The target was a bacterial HPr-rel-A system PqqD family protein: METPQKLRDLAISESGFLFDPHTGATFTTNSVGMAILEGLREGISKQELVDRLHERFDVRGDDVVRDLGDFVHLLQRNDLVPHDFDLV

The starting antibody Fv, numbered sequentially along each chain, was: VH: QVQLVQSGAEVKKPGASVKVSCKASGYTFTNHPINWVRQATGQGLEWMGGMYPHNGKTGYAQKFQGRVTMTTNTAISTAYMELSSLRSEDTAVYYCVRFGMDESKPLSPVTLDPWGQGTLVTVSS VL: QSVLTQPPSASGTPGQRVTISCSGSSSDIGKFSMSWYQQLPGTAPKLLIYSNNQRPSGVPDRFSGSKSGTSASLAIGGLQSEDEADYYCAAIRIFSDEWVVFGGGTRLTVL

Modelled complex:
């Protein structure tokens, strides 16, 4: 899966601040959001990302799938990925 | 309710130092950097510097390098700004202000919110 | 000297629409999202607009923000006497040496 250029260009501080040079917006994220962003930038599959999150955060698998979908939606709403981006 | 409450007004002579405190409540103190902004009477807002409470990292505006020190006491959720070698042009209201973000969301824009009530420091001979 | 330039004053009559500009270089406004702060007389500044055009809860929809190129604008529709205040644009530049840059401020008078 090709990693969107916007995600590759995202600047991340050690303190969890994110800067999108394309829009000029500054965000924060939590540990789960950081793990999702790392997986997306690596280009791993949806299932591989779900498995990684389930194992790392000791959460139920169906909650992970929903939360991942919600996070991708937030990325789209904030122009951090293309509108038609879909995680497969 | 997120709140920043600052110490009271101070009157100082030129050459002295002042230390203003800013007590935070209603949020996880170490998650949000604190900024200090001053405003001379009838003048605009001037960023002085900021601090990351979780690791002590600071950033100071060049104008104040060498005169300003920003510290925290995380046990009591309090930030401090100390300005030394005071001059009459340092007479101003000093504000603390948090980088605001919604901790309940996995992705949140950063703002300056809330502001402390301000601390008037008067420097006169 | 501020890198973000605002007119020092603006005025309007009740019910009218007023705009306040904020201009800078492409390395400031062109690269960073803008926020706006309202400072009523004798009070601390209050967040009014963030992310160029977003309103926090409790801010009336007659306040709106926009950004185009190296210029940002705050618009106040349906002007009211309580809108008489100082208004500041700002950019958050957390990855630079100066984390926050303010405009010089605009004093709005309601005639």
């Amino acid at each position: 899966m090709e990693t969107p250029q916007k995600l590759r260009d995202l600047a991340i501080s050690e303190s969890g601040f994110l800067f999108d040079p394309h829009t000029g917006a500054t965000f924060t994220t939590n540990s789960v959001g950081m793990a999702i962003l790392e997986g997306l930038r690596e280009g791993i599959s949806k299932q591989e990302l779900v498995d990684r999150l389930h194992e790392r955060f000791d959460v139920r698998g169906d909650d992970v799938v929903r939360d991942l979908g919600d996070f991708v939606h937030l990325l789209q709403r904030n122009d951090l990925v293309p509108h038609d981006f879909d995680l497969v | 309710q997120v709140q920043l409450v600052q110490s009271g007004a101070e009157v100082k002579k030129p050459g002295a130092s002042v230390k203003v405190s800013c007590k935070a409540s209603g949020y996880t103190f170490t998650n949000h950097p604190i900024n200090w902004v001053r405003q001379a009477t009838g003048q605009g807002l001037e960023w002085m510097g900021g601090m990351y409470p979780h690791n002590g990292k600071t950033g100071y505006a060049q104008k104040f390098q060498g005169r300003v020190t920003m510290t925290t006491n995380t046990a009591i959720s309090t930030a401090y700004m100390e300005l030394s070698s005071l001059r009459s042009e340092d007479t101003a209201v000093y504000y603390c202000v948090r980088f605001g973000m919604d901790e309940s969301k996995p992705l949140s824009p950063v703002t300056l919110d809330p502001w402390g009530q301000g601390t008037l420091v008067t420097v006169s001979s | 000297q501020s890198v973000l330039t605002q007119p020092p004053s603006a005025s309007g009559t009740p019910g009218q629409r007023v705009t306040i500009s904020c201009s800078g270089s492409s390395s400031d406004i062109g690269k960073f999202s803008m926020s706006w702060y309202q400072q009523l007389p004798g009070t601390a500044p209050k967040l009014l607009i963030y992310s160029n055009n977003q309103r926090p809860s409790g801010v009336p929809d007659r306040f709106s923000g926009s950004k185009s190129g190296t210029s940002a604008s705050l618009a106040i529709g349906g002007l009211q006497s309580e809108d008489e205040a100082d208004y500041y644009c700002a950019a958050i530049r957390i990855f630079s040496d100066e984390w926050v840059v303010f405009g010089g401020g605009t004093r709005l008078t309601v005639l």

All structures, gains, losses and ties described here are computational estimates, not measurements.

## Variant 1: heavy 33 and light 95

The first variant combined heavy Pro33→Leu with light Phe95→Asn. The proline had rested against target Phe17, while the phenylalanine had spread over target strand residues Ala11, Ile12, Ser13, Phe17, Leu18 and Phe19.

The complex was predicted to form less readily, so the starting design remained the current lead. The variant could not be placed reliably on the target. A small amide probably replaces a broad aromatic face poorly, but either substitution could have been responsible.

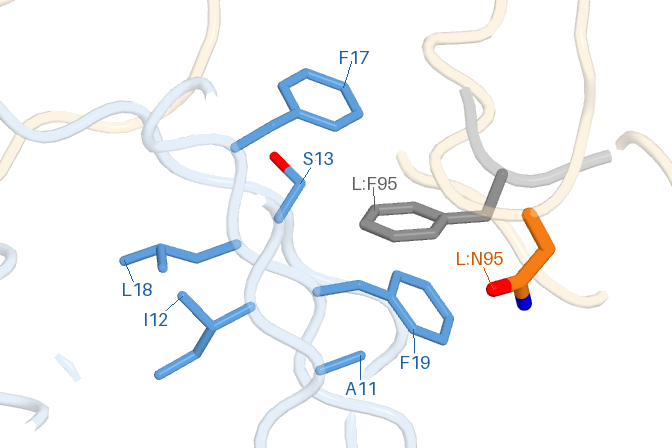
Light Phe95→Asn is shown near target Ala11, Ser13, Phe17 and Phe19, with the old side chain gray, the new one orange and target residues blue. Dashes in these pictures mark polar contacts in a single prediction; the text goes by what most predictions agree on, which may be fewer bonds.

## Variant 2: heavy 33 and 107

Heavy Pro33→Arg came with heavy Leu107→Val. Pro33 had touched target Phe17, and Leu107 had lain among target Phe27, Leu74, Asn78 and Leu80, where a strand meets a helix.

The computed verdict was detrimental, and both were dropped. No dependable bound structure emerged. A charge beside a phenyl ring and a shorter reach into a greasy patch are both plausible costs.

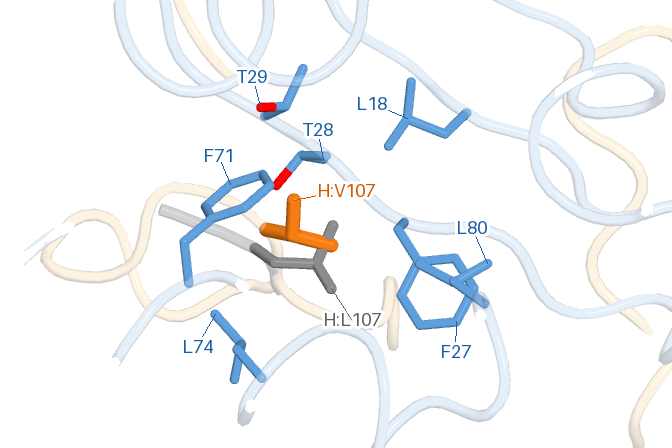
Heavy Leu107→Val is shown with target Phe27, Phe71, Leu74 and Leu80.

## Variant 3: heavy 99 and 108

Next came heavy Phe99→Trp and Ser108→Lys, both in CDR-H3. Phe99 had only grazed target Phe17, and Ser108 had shared a backbone hydrogen bond with target Thr28.

The prediction flagged the pair as probably looser than the current lead, which stood. The binding geometry was uncertain. Lysine can make the same backbone bond, so the added bulk of either residue, or the new charge, may have been the difficulty.

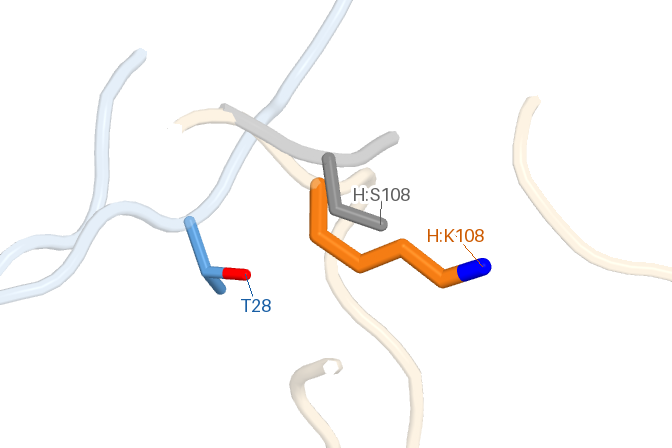
Heavy Ser108→Lys is shown beside target Thr28.

## Variant 4: heavy 107

Heavy Leu107→Thr changed only the leucine that had met target Phe27, Leu74, Asn78 and Leu80.

The complex was expected to form less readily, and leucine stayed. Although no trustworthy arrangement was obtained, this result isolated the position: threonine is shorter and carries a hydroxyl, which likely suits this largely hydrophobic patch poorly.

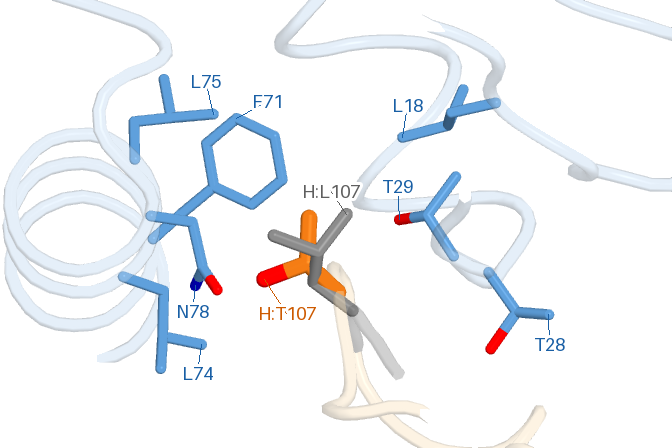
Heavy Leu107→Thr is shown with target Phe71, Leu74, Leu75 and Asn78.

## Variant 5: heavy 106

Heavy Pro106→Asn replaced a residue whose ring had touched target Phe71 and Leu74 and whose backbone had hydrogen-bonded to target Thr29.

The substitution was computed to be beneficial, and the variant became the current lead. Asparagine kept the backbone bond, added a hydrogen bond to target Asn30, and lay against target Asn30, Val32 and Phe71. This polar pairing may explain the gain, which came even though heavy Leu107 lost contact with target Asn78 and Leu80.

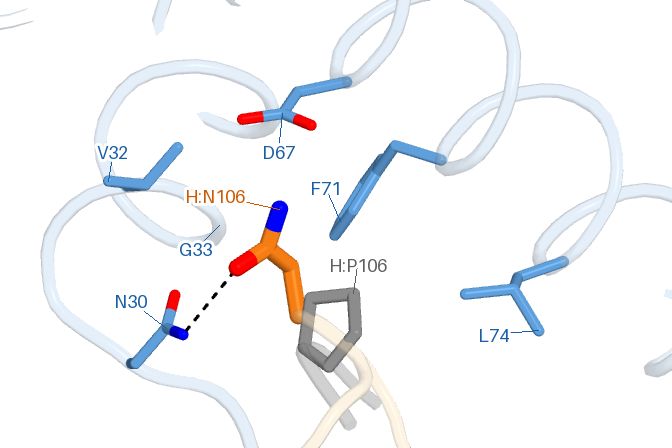
Heavy Pro106→Asn is shown with target Asn30, Val32, Phe71 and Leu74.

## Variant 6: light 32 and 33

Light Phe32→Tyr and Ser33→Ala altered CDR-L1. Phe32 had leaned on target Phe19, while Ser33 had touched target Ala25 and shared a backbone hydrogen bond with target Gly24.

The pair was modelled as probably tighter than the current lead and carried forward. Those contacts survived, and Ala33 also settled against target Gly24. Light Lys31 reached target Phe19, while light Phe95 left target Ala11. A methyl group may fit these small target residues better than a hydroxymethyl, but the tyrosine could equally have contributed.

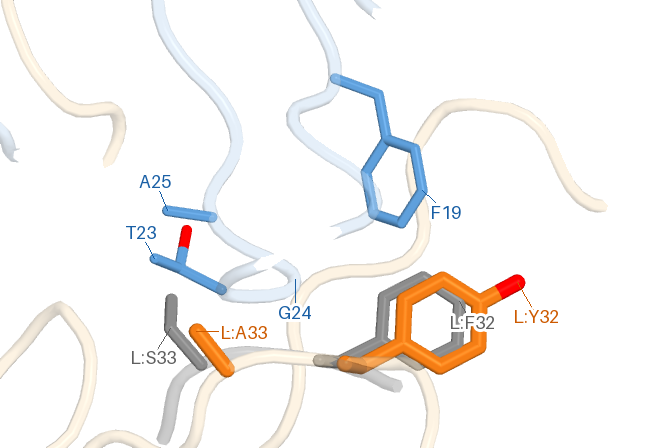
Light Ser33→Ala and Phe32→Tyr are shown with target Phe19, Gly24 and Ala25.

## Variant 7: heavy 106

Heavy Asn106→Met exchanged the amide that had hydrogen-bonded to target Asn30, beside target Val32 and Phe71, for a flexible nonpolar chain.

The complex was predicted to form less readily, so asparagine was retained. Methionine kept the backbone bond to target Thr29 and touched target Asn30, Asp67, Asp70 and Phe71. In this background, those contacts apparently did not repay the lost hydrogen bond to Asn30.

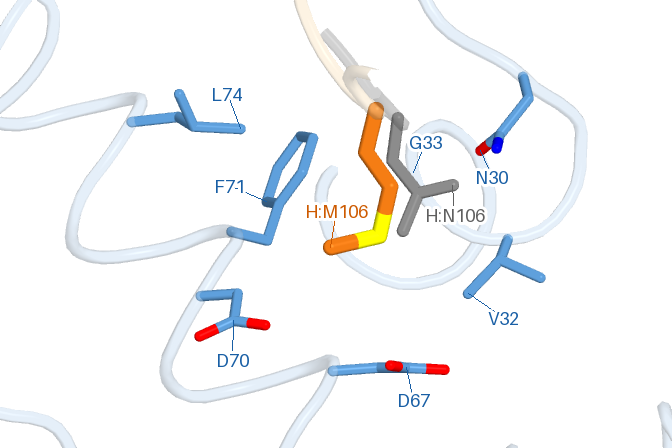
Heavy Asn106→Met is shown with target Asn30, Asp67, Asp70 and Phe71.

## Variant 8: heavy 109

Heavy Pro109→Leu replaced a proline that had sat against target Phe27.

The computed verdict was beneficial, and leucine joined the current lead. It touched the same ring, but contacts shifted elsewhere. Heavy Pro33 and Tyr52 now met target Thr28, and heavy Asn31 made a backbone hydrogen bond to it, while heavy Met101, Lys105 and Val110 lost some packing. Leucine may cover the ring better, or removing proline's constraint may have let the loop resettle.

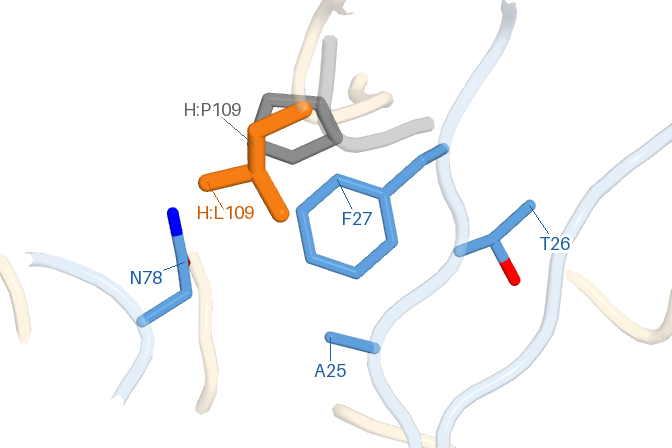
Heavy Pro109→Leu is shown with target Thr26, Phe27 and Asn78.

## Variant 9: light 32

Light Tyr32→Leu put an aliphatic side chain where an aromatic one had contacted target Phe19.

Its predicted binding was probably indistinguishable from that of the current lead, which kept tyrosine. Leucine still met Phe19, with contacts gained and lost elsewhere. Hydrophobic coverage therefore seemed to matter more here than a ring.

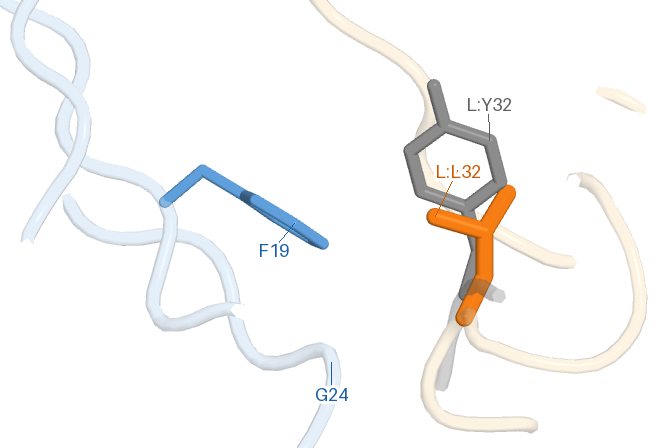
Light Tyr32→Leu is shown with target Phe19 and Gly24.

## Variant 10: heavy 107 and light 95

Heavy Leu107→Tyr and light Phe95→Trp enlarged both side chains. In the current lead, the leucine had touched target Phe27, Phe71, Leu74 and Leu75, and the phenylalanine target Ser13 and Phe19.

The complex was predicted to form far less readily, and neither was kept. Tyrosine added target Leu18 and Leu80 to the leucine's partners, while tryptophan lay over target Ala11, Ile12 and Ser13 and left Phe19. Touching more residues need not mean fitting better: crowding, a buried hydroxyl or the lost aromatic contact could each have been costly.

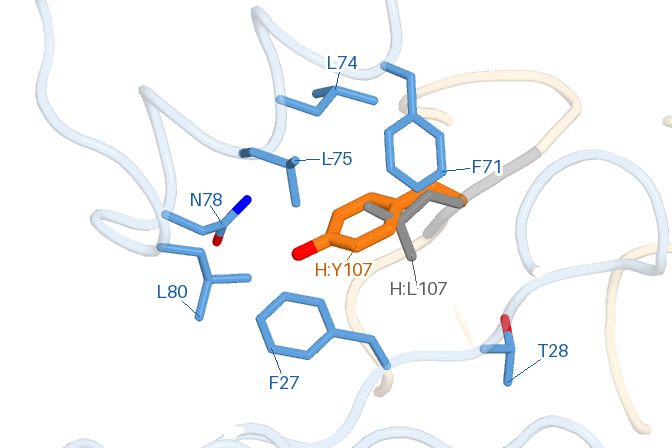
Heavy Leu107→Tyr is shown with target Phe27, Phe71, Leu74, Leu75 and Leu80.

## Variant 11: light 94

Light Ile94→Val trimmed a carbon from a side chain that had touched target Ser13, Phe17, Phe19 and Thr26.

The change was computed to be inconsequential, so isoleucine stayed. Valine kept all those partners and added a backbone hydrogen bond to Ser13, suggesting that either branched residue could fill this space.

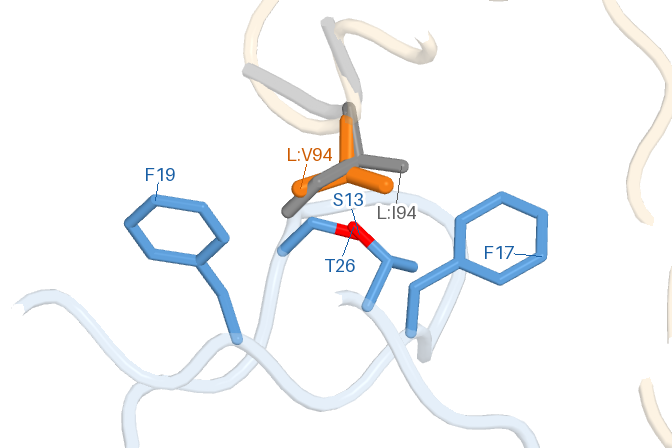
Light Ile94→Val is shown with target Ser13, Phe17, Phe19 and Thr26.

## Variant 12: heavy 31

Heavy Asn31→Ser shortened a CDR-H1 residue whose backbone had hydrogen-bonded to target Thr28.

The prediction flagged it as probably no different from the current lead, and it was not adopted. Serine merely brushed target Thr28 and Asn30, so the lost bond had presumably contributed little.

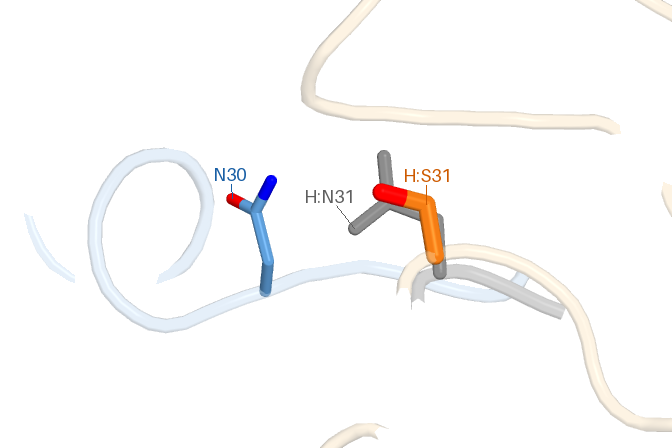
Heavy Asn31→Ser is shown near target Asn30.

## Variant 13: heavy 55, 105 and 106, and light 93

This variant combined heavy Asn55→Asp, Lys105→Ser and Asn106→Met with light Arg93→Asp. Asn55 had hydrogen-bonded to the backbone of target Ser15, Lys105 had formed a salt bridge with target Asp67, and Asn106 had hydrogen-bonded to target Asn30. Arg93 had made no lasting target contact.

The complex was expected to form more readily, and all four entered the current lead. Asp55 hydrogen-bonded to target Ser15, which heavy Tyr52 and His54 now also engaged. Ser105 gave up the salt bridge but added a hydrogen bond to target Asn30. Met106 lay along target helix residues Asp67, Asp70, Phe71 and Leu74, while light Asp93 had no steady partner on the target.

Methionine alone had been unfavorable in variant 7. Here serine may have taken over the bond to Asn30, freeing methionine to cover the helix, although the other substitutions might simply have outweighed its cost.

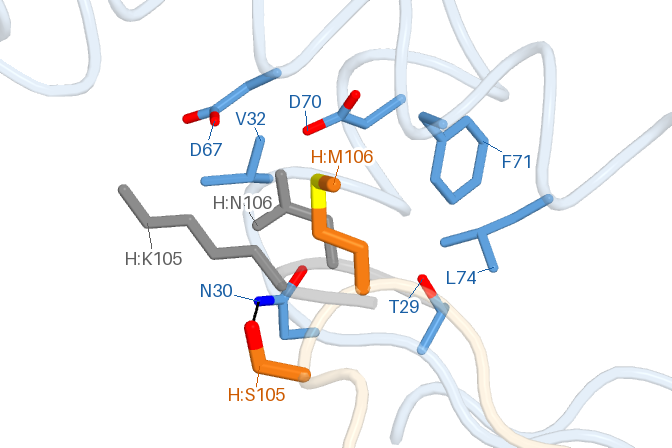
Heavy Asn106→Met and Lys105→Ser are shown with target Asn30, Asp67, Asp70, Phe71 and Leu74.

## Variant 14: heavy 55 and 109

Heavy Asp55→Asn and Leu109→Pro restored two starting residues. The aspartate had hydrogen-bonded to target Ser15, and the leucine had covered target Phe27.

The computed verdict was detrimental, leaving the current lead unchanged. Asparagine returned to the backbone of Ser15 and proline still touched Phe27, but heavy His54 lost its bond to target Ser15 and heavy Tyr52 left target Thr28. This agreed with the earlier preference for Leu109 without isolating the value of Asp55.

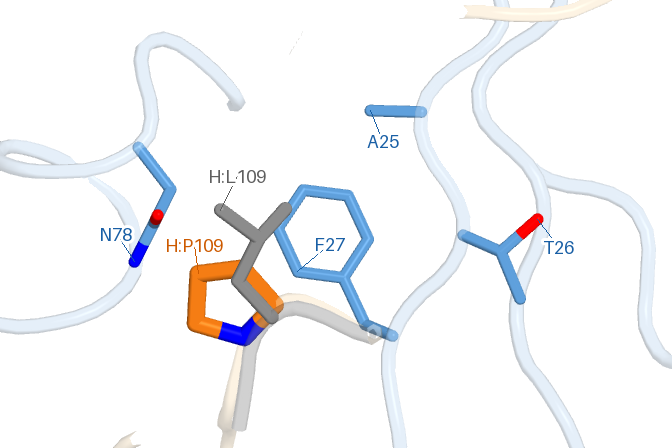
Heavy Leu109→Pro is shown with target Thr26, Phe27 and Asn78.

## Variant 15: heavy 99, 109 and 110, and light 94

Heavy Phe99→Tyr, Leu109→Pro and Val110→Ile accompanied light Ile94→Phe. Phe99 had touched target Phe17, Leu109 target Phe27, Val110 target Thr26 and Phe27, and Ile94 target Phe17 and Thr26.

The set was modelled as probably far looser than the current lead and discarded. Tyr99 had no stable target contact, and Phe94 kept target Phe17 but lost Thr26. Pro109 still met target Phe27, and Ile110 added target Phe17 and Thr28, while heavy Pro33 and Tyr52 left Thr28. Three larger side chains around Phe17 may have crowded the interface, compounding the return of proline.

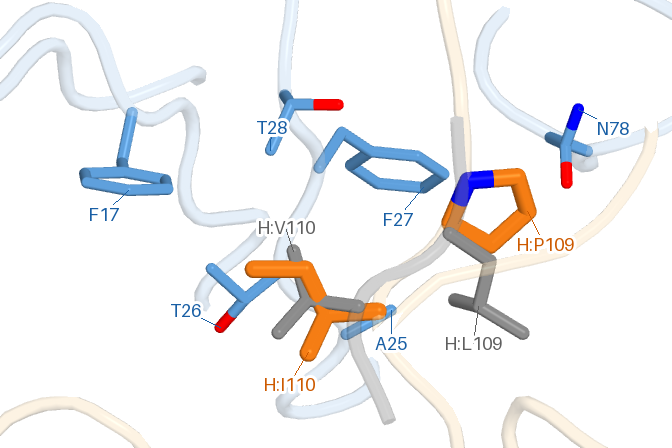
Heavy Val110→Ile and Leu109→Pro are shown with target Phe17, Thr26, Phe27 and Thr28.

## Variant 16: light 31

Light Lys31→Leu removed a charge that had only skimmed target Phe19 and Gly24.

The complex was predicted to form about as readily, and lysine stayed. Leucine made equally faint contact with the same residues, suggesting that the position was too peripheral to benefit from a hydrophobic side chain.

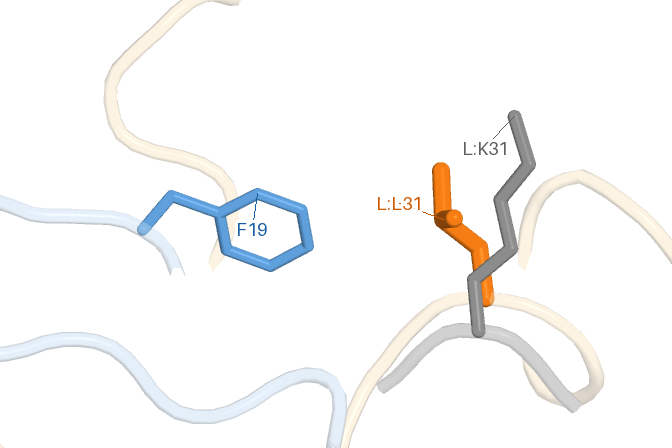
Light Lys31→Leu is shown near target Phe19.

## The final design and what the target favors

Variant 13 was the best overall and was predicted to be far better than the start. It carried heavy Asn55→Asp, Lys105→Ser, Pro106→Met and Pro109→Leu, with light Phe32→Tyr, Ser33→Ala and Arg93→Asp.

Its sequence was: VH: QVQLVQSGAEVKKPGASVKVSCKASGYTFTNHPINWVRQATGQGLEWMGGMYPHDGKTGYAQKFQGRVTMTTNTAISTAYMELSSLRSEDTAVYYCVRFGMDESSMLSLVTLDPWGQGTLVTVSS VL: QSVLTQPPSASGTPGQRVTISCSGSSSDIGKYAMSWYQQLPGTAPKLLIYSNNQRPSGVPDRFSGSKSGTSASLAIGGLQSEDEADYYCAAIDIFSDEWVVFGGGTRLTVL

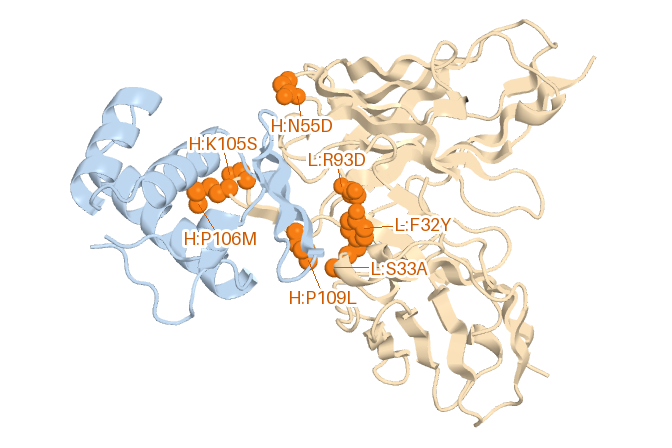
The final complex is shown with the target pale blue, the binder pale orange and side chains that differ from the start as orange spheres.

The predictions favored a CDR-H3 that pairs its backbone, at heavy 108 and 110, with target Thr28 and Thr26. Leucine was preferred both at heavy 107, between target Phe27 and the helix, and at heavy 109, over Phe27. A polar side chain at heavy 105 or 106 bonding to target Asn30 accompanied gains, and methionine at 106 advanced only in the combination that supplied one.

Around that core, the favored design covered target Phe17 with heavy Pro33, Tyr52 and Phe99 and light Ile94 and Trp99, and target Phe19 with light Tyr32 and Phe95. Leucine was tolerated at light 32 and valine at light 94. Heavy His54 and Asp55 offered hydrogen bonds to target Ser15, and a small light Ala33 paired with target Gly24.

The predictions argued against a short polar residue at heavy 107 and proline at heavy 109. Less certainly, because the substitutions came in groups, they also disfavored replacing light Phe95 or adding bulk at heavy 107, at heavy 108 or around target Phe17.